# Side-chain replacements in a nanobody against a 4Fe-4S dicluster protein

The starting design is a nanobody (VHH) that the calculation cannot place with confidence on its target, a 4Fe-4S dicluster domain-containing protein from a Deltaproteobacteria bacterium. All structures and binding effects described here are computed, and experiments might show otherwise.

Target sequence: MMDKALVINPEKCTGCHSCEMVCSLHHDGECSLILSRIGIMKTGGGGSRENIPMVCQQCRDPLCAEACVMGAISRNEETGALIVNEDLCIGCKTCVIACPLGGVLYHAMKAYAMKCDLCDGDPQCVKSCVYGALEYLPMDEWGRRKRLKGAENLVRLFDVLYR

Starting nanobody: QVQLQESGGGLVQSGGSLRLSCAASRNDLTFVAMGWYRQAPGNQRELVASIKDNGKTYYVDSVKGRFTISRDIAENTVYLQMNSLNPEDTAVYYCKGALYERGRNKGYWGKGTQVTVSS

Structure prediction before any mutation:
């Protein structure tokens, strides 16, 4: 059975922020860029502007779970999503620092870590994206590795472009 | 149902030592992490120390160098060695364990044990 993954097509992203609004609305009941677990990074160096959706990649070897001192982060075996258990989370932000992709965030009002949980297998951000910049597709193990590598390359590209 | 039971609390003079123990009611379970919290009167419960199943430990700054957390995997028991105690360490100490169940880690609390440090 192939697991599903959030697939990002940055070339199709218009920067409309619809995904951010539905994400925060779904999880916290209000539209807020600060509470969104997906963020659109806008780049302007080198020529044309690009809009890059940044969201947790549900890593196979998650540094956030490894860094968590209370074991608050665990994998949902049905969806493959890494879940933060707020009952176990102490708000230390170690997982936020440990994530190399900026996929783990801090919920300032609740004082707990937050990250994409795939909306329990029904990603709202995908439903809201009419441009196809976000898709929720079955992926094999190789596809997941390529996607992780692509995200790592993207982070390094941003460092080069905005030094 | 798993239960956690603390022991080893009591009254001790400043500068003294205590060793807390926390045992699970079942030896057939593997906790992903176990830790000690404390709650002084009028304060919220705070993490003191934790230990993961891979042996990695964490300590709050106020106890580093004085407290040592360890575990006996075979007996499913976690220990907190508390040295150089001072009155600010006076609190009810609680054990907490994280156990993987049904696709997520779940927390279990002990009942607490009183530690009182006299000046």
């Amino acid at each position: 059975m192939m697991d599903k993954a959030l697939v990002i097509n940055p070339e199709k992203c218009t920067g409309c922020h619809s995904c951010e609004m539905v994400c925060s609305l779904h999880h916290d009941g209000e539209c807020s860029l600060i509470l969104s677990r997906i963020g659109i990074m806008k780049t302007g160096g080198g020529g044309s502007r690009e809009n890059i959706p940044m969201v947790c990649q549900q890593c196979r070897d998650p540094l956030c779970a490894e860094a968590c001192v209370m074991g608050a982060i665990s994998r949902n075996e049905e969806t493959g999503a890494l879940i933060v258990n707020e009952d176990l989370c102490i708000g230390c932000k170690t997982c936020v620092i440990a994530c190399p992709l900026g996929g783990v965030l801090y919920h300032a009002m609740k004082a707990y870590a937050m990250k994409c949980d795939l909306c329990d297998g029904d990603p709202q951000c995908v439903k809201s994206c009419v441009y196809g910049a976000l898709e929720y597709l079955p992926m094999d193990e190789w596809g997941r590795r390529k996607r992780l590598k692509g995200a790592e390359n993207l982070v390094r590209l941003f460092d080069v472009l905005y030094r | 149902q798993v239960q956690l039971q603390e022991s080893g609390g009591g009254l001790v003079q400043s500068g003294g030592s205590l060793r807390l123990s926390c045992a699970a009611s079942r030896n057939d379970l593997t906790f992903v992490a176990m830790g000690w919290y404390r709650q002084a009167p009028g304060n919220q419960r705070e993490l003191v120390a934790s230990i993961k199943d891979n042996g990695k430990t964490y300590y709050v700054d106020s106890v580093k160098g004085r407290f040592t957390i360890s575990r006996d995997i075979a007996e499913n028991t976690v220990y907190l060695q508390m040295n150089s105690l001072n009155p600010e360490d006076t609190a009810v100490y609680y054990c907490k364990g994280a156990l993987y169940e049904r696709g997520r880690n779940k927390g279990y609390w002990g009942k607490g044990t009183q530690v009182t440090v006299s000046s």

Residues are numbered sequentially along each chain, without an antibody numbering scheme. Each candidate carries replacements in the nanobody and is built on, and compared with, the running best, initially the starting design.

## K96->R

Predicted affinity is lower with K96->R in CDR3. The replacement keeps the positive charge but spreads it over a broader, flat group. Neither version has a dependable pose, so no particular contact accounts for the loss.

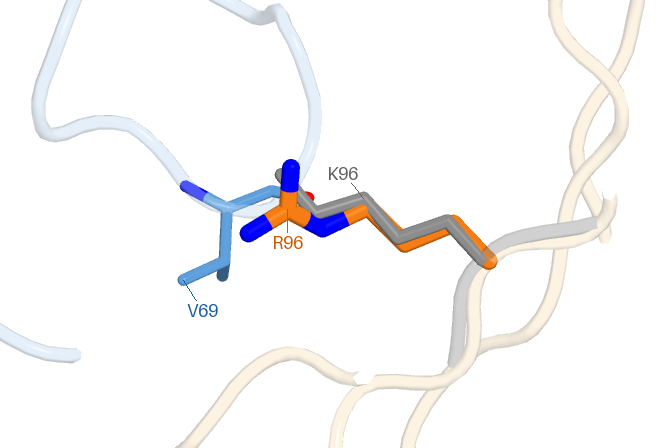
K96->R near target V69, with the old side chain in gray overlaid on the new pose, the new side chain in orange and the target in blue. Dashes in these pictures mark polar contacts in a single prediction; only those that persist from model to model count as bonds in the text.

## G107->M

The calculation disfavors G107->M. A long hydrophobic side chain appears where CDR3 had none, which may restrict the loop, but the nanobody's placement remains uncertain.

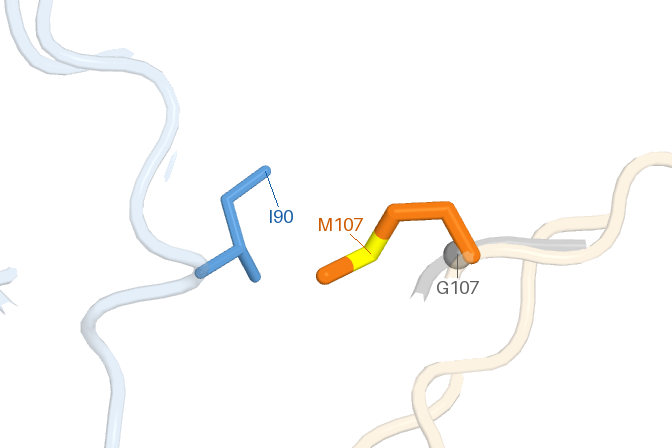
G107->M beside target I90.

## S50->T/A98->G

Together, S50->T/A98->G lower predicted affinity. CDR2 gains a methyl group, while CDR3 loses one and gains backbone freedom. With no reliable complex to inspect, the two effects cannot be separated.

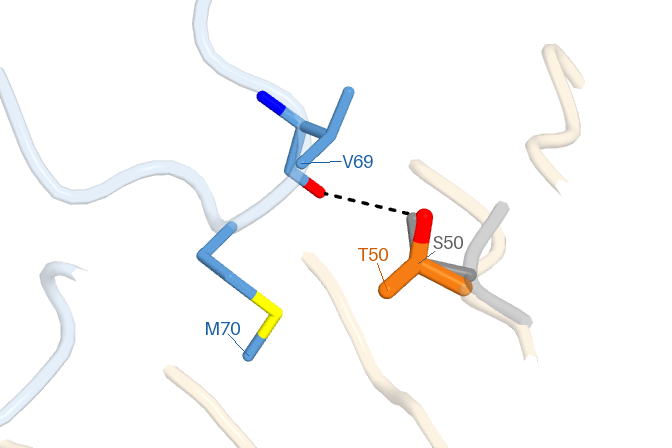
S50->T with target V69 and M70.

## G107->A

G107->A is disfavored by the calculation. Since a lone methyl group loses ground here as methionine does, CDR3 may depend on glycine's flexibility or small size, although there are no trustworthy contacts to confirm this.

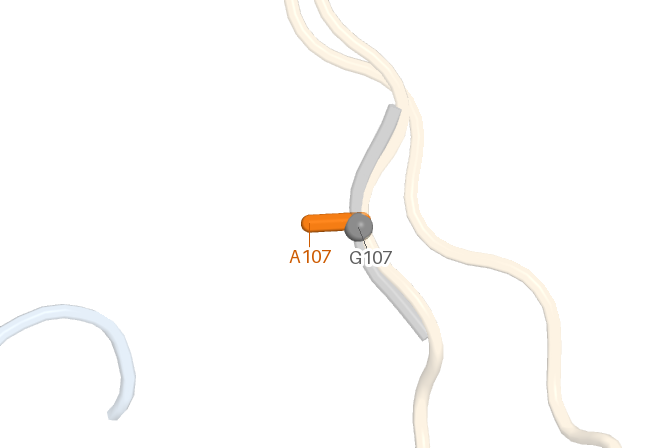
G107->A, with no target residue close enough to be drawn.

## K56->L/Y58->R

The CDR2 pair K56->L/Y58->R gives lower predicted affinity. In effect, it moves a positive charge along the chain and trades an aromatic side chain for an aliphatic one. The binding mode stays unresolved, and either replacement could be responsible.

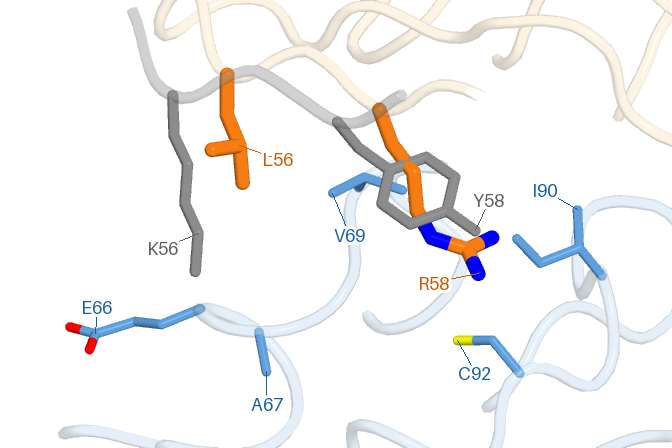
K56->L/Y58->R with target E66, A67, V69, I90 and C92.

## A33->Y

With A33->Y in CDR1, predicted affinity is lower. A phenol ring needs much more room than a methyl group, so crowding is plausible, though the pose is too uncertain to show it.

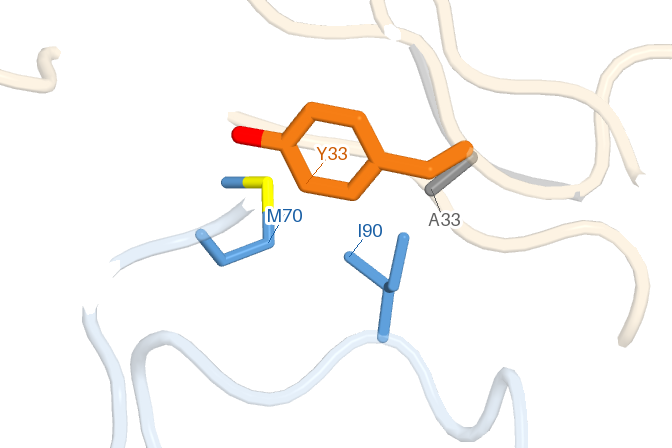
A33->Y near target M70 and I90.

## S50->Y

The calculation disfavors S50->Y in CDR2. Tyrosine retains a hydroxyl but holds it far from the backbone on a bulky ring. This candidate finds no settled position on the target either.

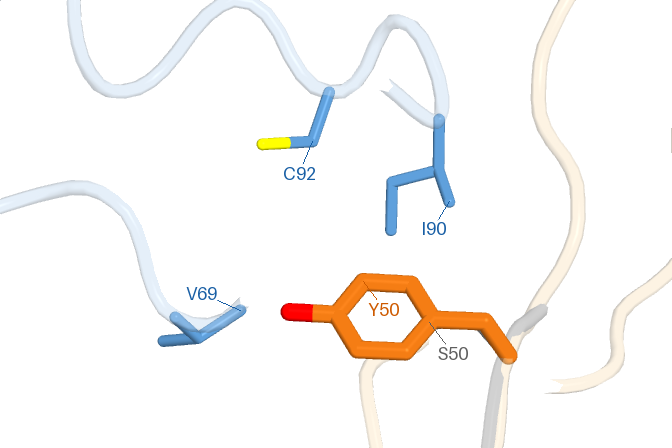
S50->Y with target V69, I90 and C92.

## K52->Y/A98->L

Predicted affinity is lower for K52->Y/A98->L. CDR2 exchanges a flexible, charged side chain for a ring, and CDR3 gains hydrophobic bulk. The added nonpolar surface yields no well-defined interface, leaving the cause open.

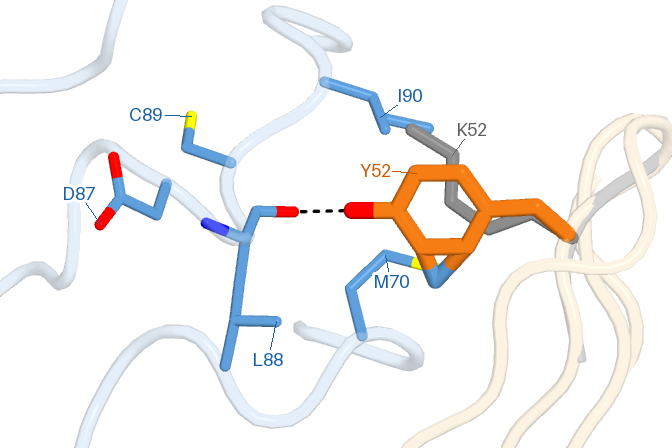
K52->Y near target M70, D87, L88 and I90.

## S50->L/K106->L

The candidate carrying S50->L/K106->L is disfavored by the calculation. Leucines displace a small hydrogen-bonding residue in CDR2 and a charged one in CDR3, but the modelled arrangement is too doubtful to say which matters.

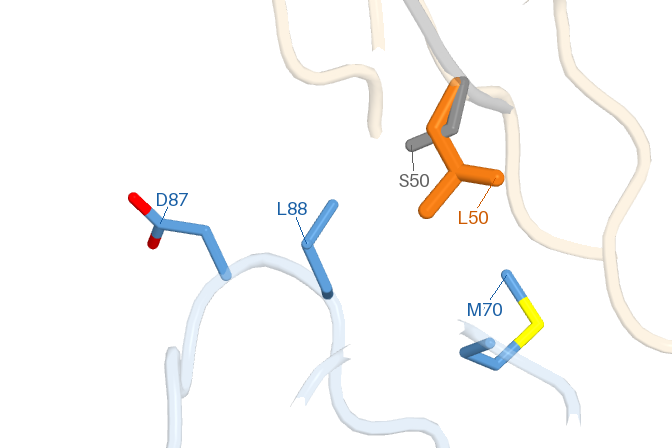
S50->L with target M70, D87 and L88.

## G103->Y/K106->L

Within CDR3, G103->Y/K106->L lowers predicted affinity. The loop loses a flexible glycine and a charge without acquiring a credible pose. K106->L also appears in the preceding candidate, but neither comparison isolates it. The starting design remains the running best.

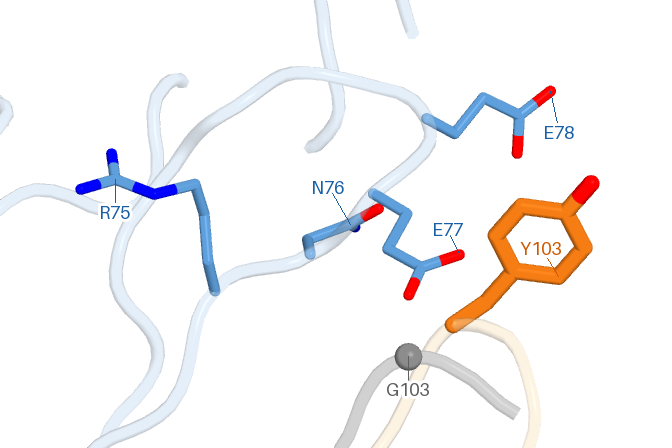
G103->Y beside target R75, N76, E77 and E78.

## Y58->F/R104->Y

Predicted affinity is far higher with Y58->F/R104->Y, and this candidate becomes the running best. Where there was no dependable pose, there is now an interface that can be read. In CDR2, F58 rests against target V69, a nonpolar partner suited to a ring without a hydroxyl. In CDR3, Y104 lies against target N85 and hydrogen-bonds to it, tyrosine offering both a flat surface and a polar group to an amide side chain.

Either replacement, or both, may underlie the gain, since neither is tested alone. Both are carried forward.

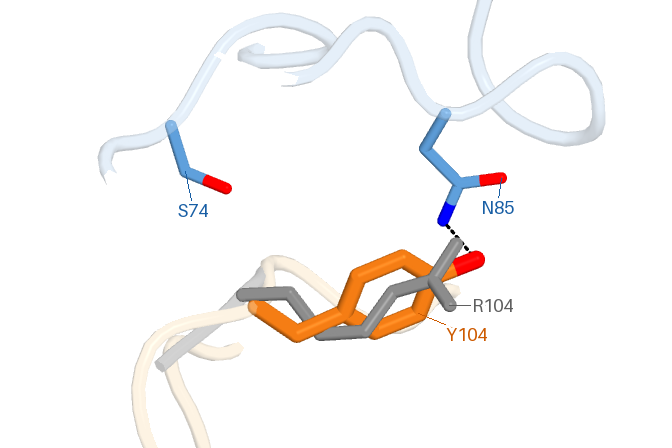
R104->Y with target S74 and N85.

## S50->T

On the new running best, S50->T is disfavored by the calculation. S50 in CDR2 hydrogen-bonds to the backbone of target V69, and threonine keeps that bond while adding contact with target M70. Nearby, nanobody K52 gains packing against target C68 and V69.

The losses lie elsewhere: framework residues Y37 and L47 no longer press against target M70, and nanobody K96 loses its packing with target L88. The extra methyl group probably shifts the fit, giving up more useful hydrophobic contact than it adds. Serine is retained.

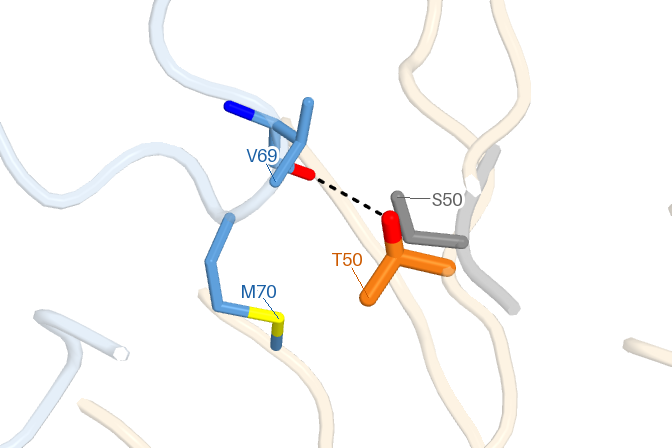
S50->T beside target V69 and M70.

## Y100->L

Y100->L makes predicted affinity far lower. In the running best, this CDR3 tyrosine leans on target S74 and hydrogen-bonds to target E77. Leucine has neither a flat ring nor a side-chain donor for a carboxylate, and the candidate can no longer be placed reliably. This suggests that Y100 helps anchor the loop on a polar patch.

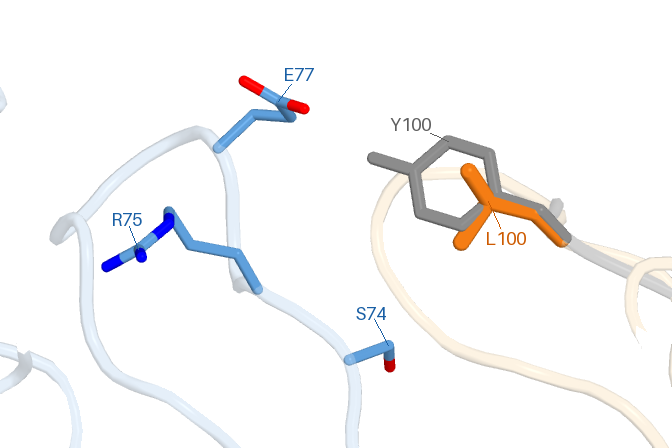
Y100->L overlaid on the earlier pose, with target S74, R75 and E77.

## Y100->V/G107->D

The calculation strongly disfavors Y100->V/G107->D, and the defined pose is lost. Valine cannot reproduce the tyrosine's hydrogen bond to target E77 and has less reach toward target S74. Nanobody G107 only grazes target N85 and L88, and aspartate would bring bulk and negative charge into the neighborhood of target D87. Losing Y100 may be enough to explain the result, so the aspartate's share is unknown.

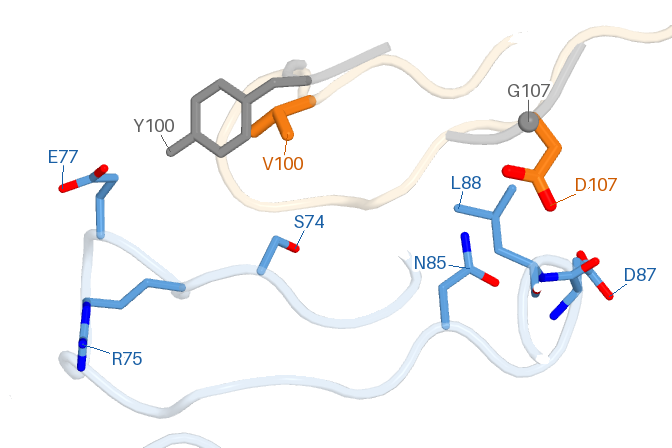
Y100->V/G107->D overlaid on the earlier pose, with target S74, E77, N85, D87 and L88.

## G103->V

For G103->V, predicted affinity is far lower. This CDR3 glycine makes only glancing contact with target S74, R75, N76 and E77, yet the valine candidate has no convincing placement. Such light contacts do not explain so large a loss. The loop may need a backbone conformation, or a closeness to the target, that a bulky side chain prevents.

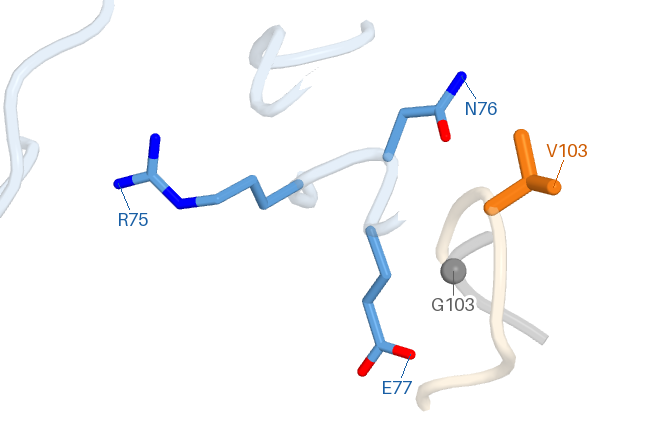
G103->V near target R75, N76 and E77.

## N105->H

N105->H in CDR3 is strongly disfavored by the calculation. The asparagine hydrogen-bonds to the backbone of target G71 and sits against target S74, while its own backbone bonds to target S74 and N85. With histidine, the pose becomes uncertain. Although histidine can also form hydrogen bonds, its larger ring probably fails to match the amide's geometry and may disturb the backbone bonds as well.

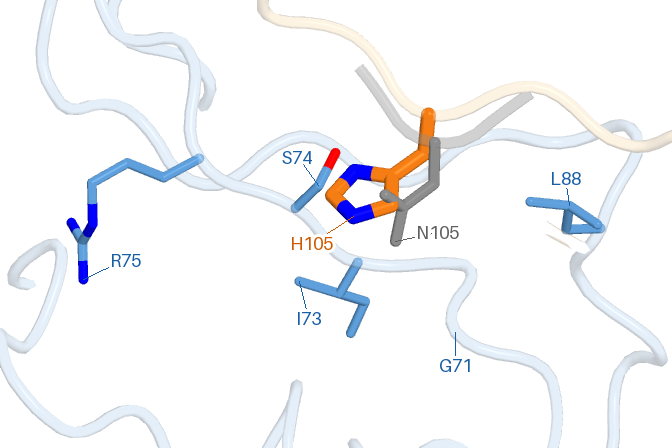
N105->H overlaid on the earlier pose, with target G71, I73, S74, R75 and L88.

## A33->F/Y100->F

The pair A33->F/Y100->F gives far lower predicted affinity and leaves the binding mode undefined. A33 in CDR1 already touches target M70, so a ring may not fit there. At nanobody position 100, phenylalanine keeps the ring but lacks the hydroxyl suited to target E77. Either replacement could be costly, and the pair does not establish the value of that hydroxyl alone.

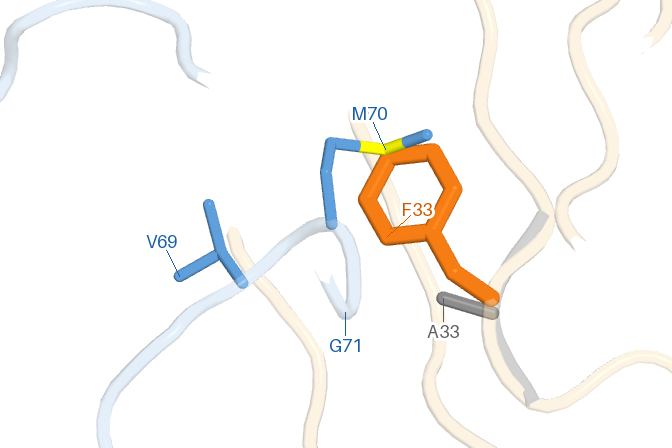
A33->F overlaid on the earlier pose, with target V69, M70 and G71.

## N54->S

The calculation favors N54->S, which is carried into the running best. N54 in CDR2 only brushes target E66, and the smaller serine has no persistent contact with the target. Direct contacts therefore do not explain the gain, though an effect on the shape of CDR2 is possible.

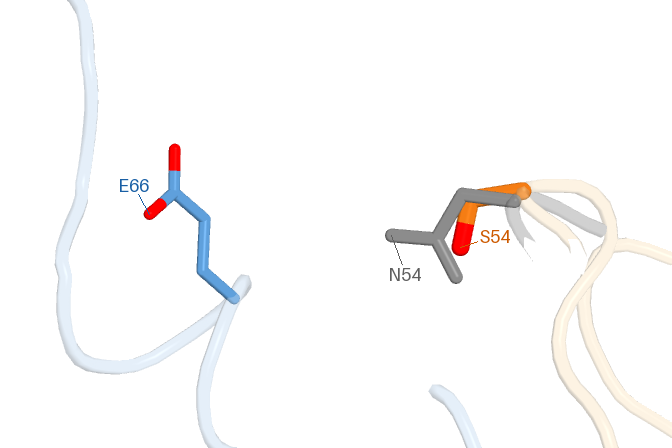
N54->S near target E66.

## N54->S/Y58->F/R104->Y

The best design overall combines N54->S/Y58->F/R104->Y. Its predicted affinity is far higher than that of the starting design, and its interface is modelled with moderate confidence.

Final nanobody: QVQLQESGGGLVQSGGSLRLSCAASRNDLTFVAMGWYRQAPGNQRELVASIKDSGKTFYVDSVKGRFTISRDIAENTVYLQMNSLNPEDTAVYYCKGALYERGYNKGYWGKGTQVTVSS

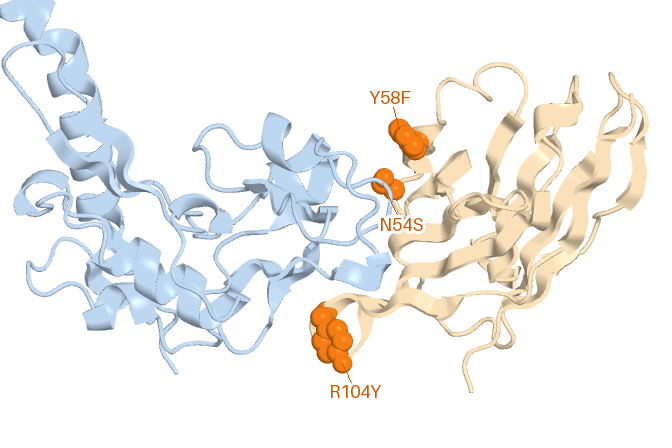
The whole final complex, with the target in pale blue, the nanobody in pale orange and the side chains from N54->S/Y58->F/R104->Y as orange spheres.

## What the predictions favor against this target

The predictions favor a close nonpolar fit around target V69, M70, L88 and I90. Nanobody A33, Y37, L47 and K96 gather around target M70, with the framework pair Y37 and L47 also covering target I90. Nanobody F58 meets target V69, while A98 and K96 meet target L88. Much of this surface is inherited from the starting design.

Around that patch, they favor polar groups that reach the target's backbone and acidic side chains. In CDR2, a small serine at 50 bonds to the backbone of target V69, and a long lysine at 52 to that of target A65, E66 and C68. In CDR3, K96 forms a salt bridge with target D87, Y100 bonds to target E77, G103 pairs backbone to backbone with target N76, and the compact N105 links to target G71, S74 and N85.

Nanobody F58 and Y104 are favored as a pair, although Y104 is not among the main contacts in the final model, and serine is preferred to asparagine at 54 without a steady contact of its own. The predictions argue against enlarging nanobody A33, S50, G103 or G107, exchanging K96 for arginine or N105 for histidine, and making Y100 aliphatic. Among single replacements, the largest predicted losses fall at positions 100, 103 and 105, making these the CDR3 residues with the strongest case for preservation.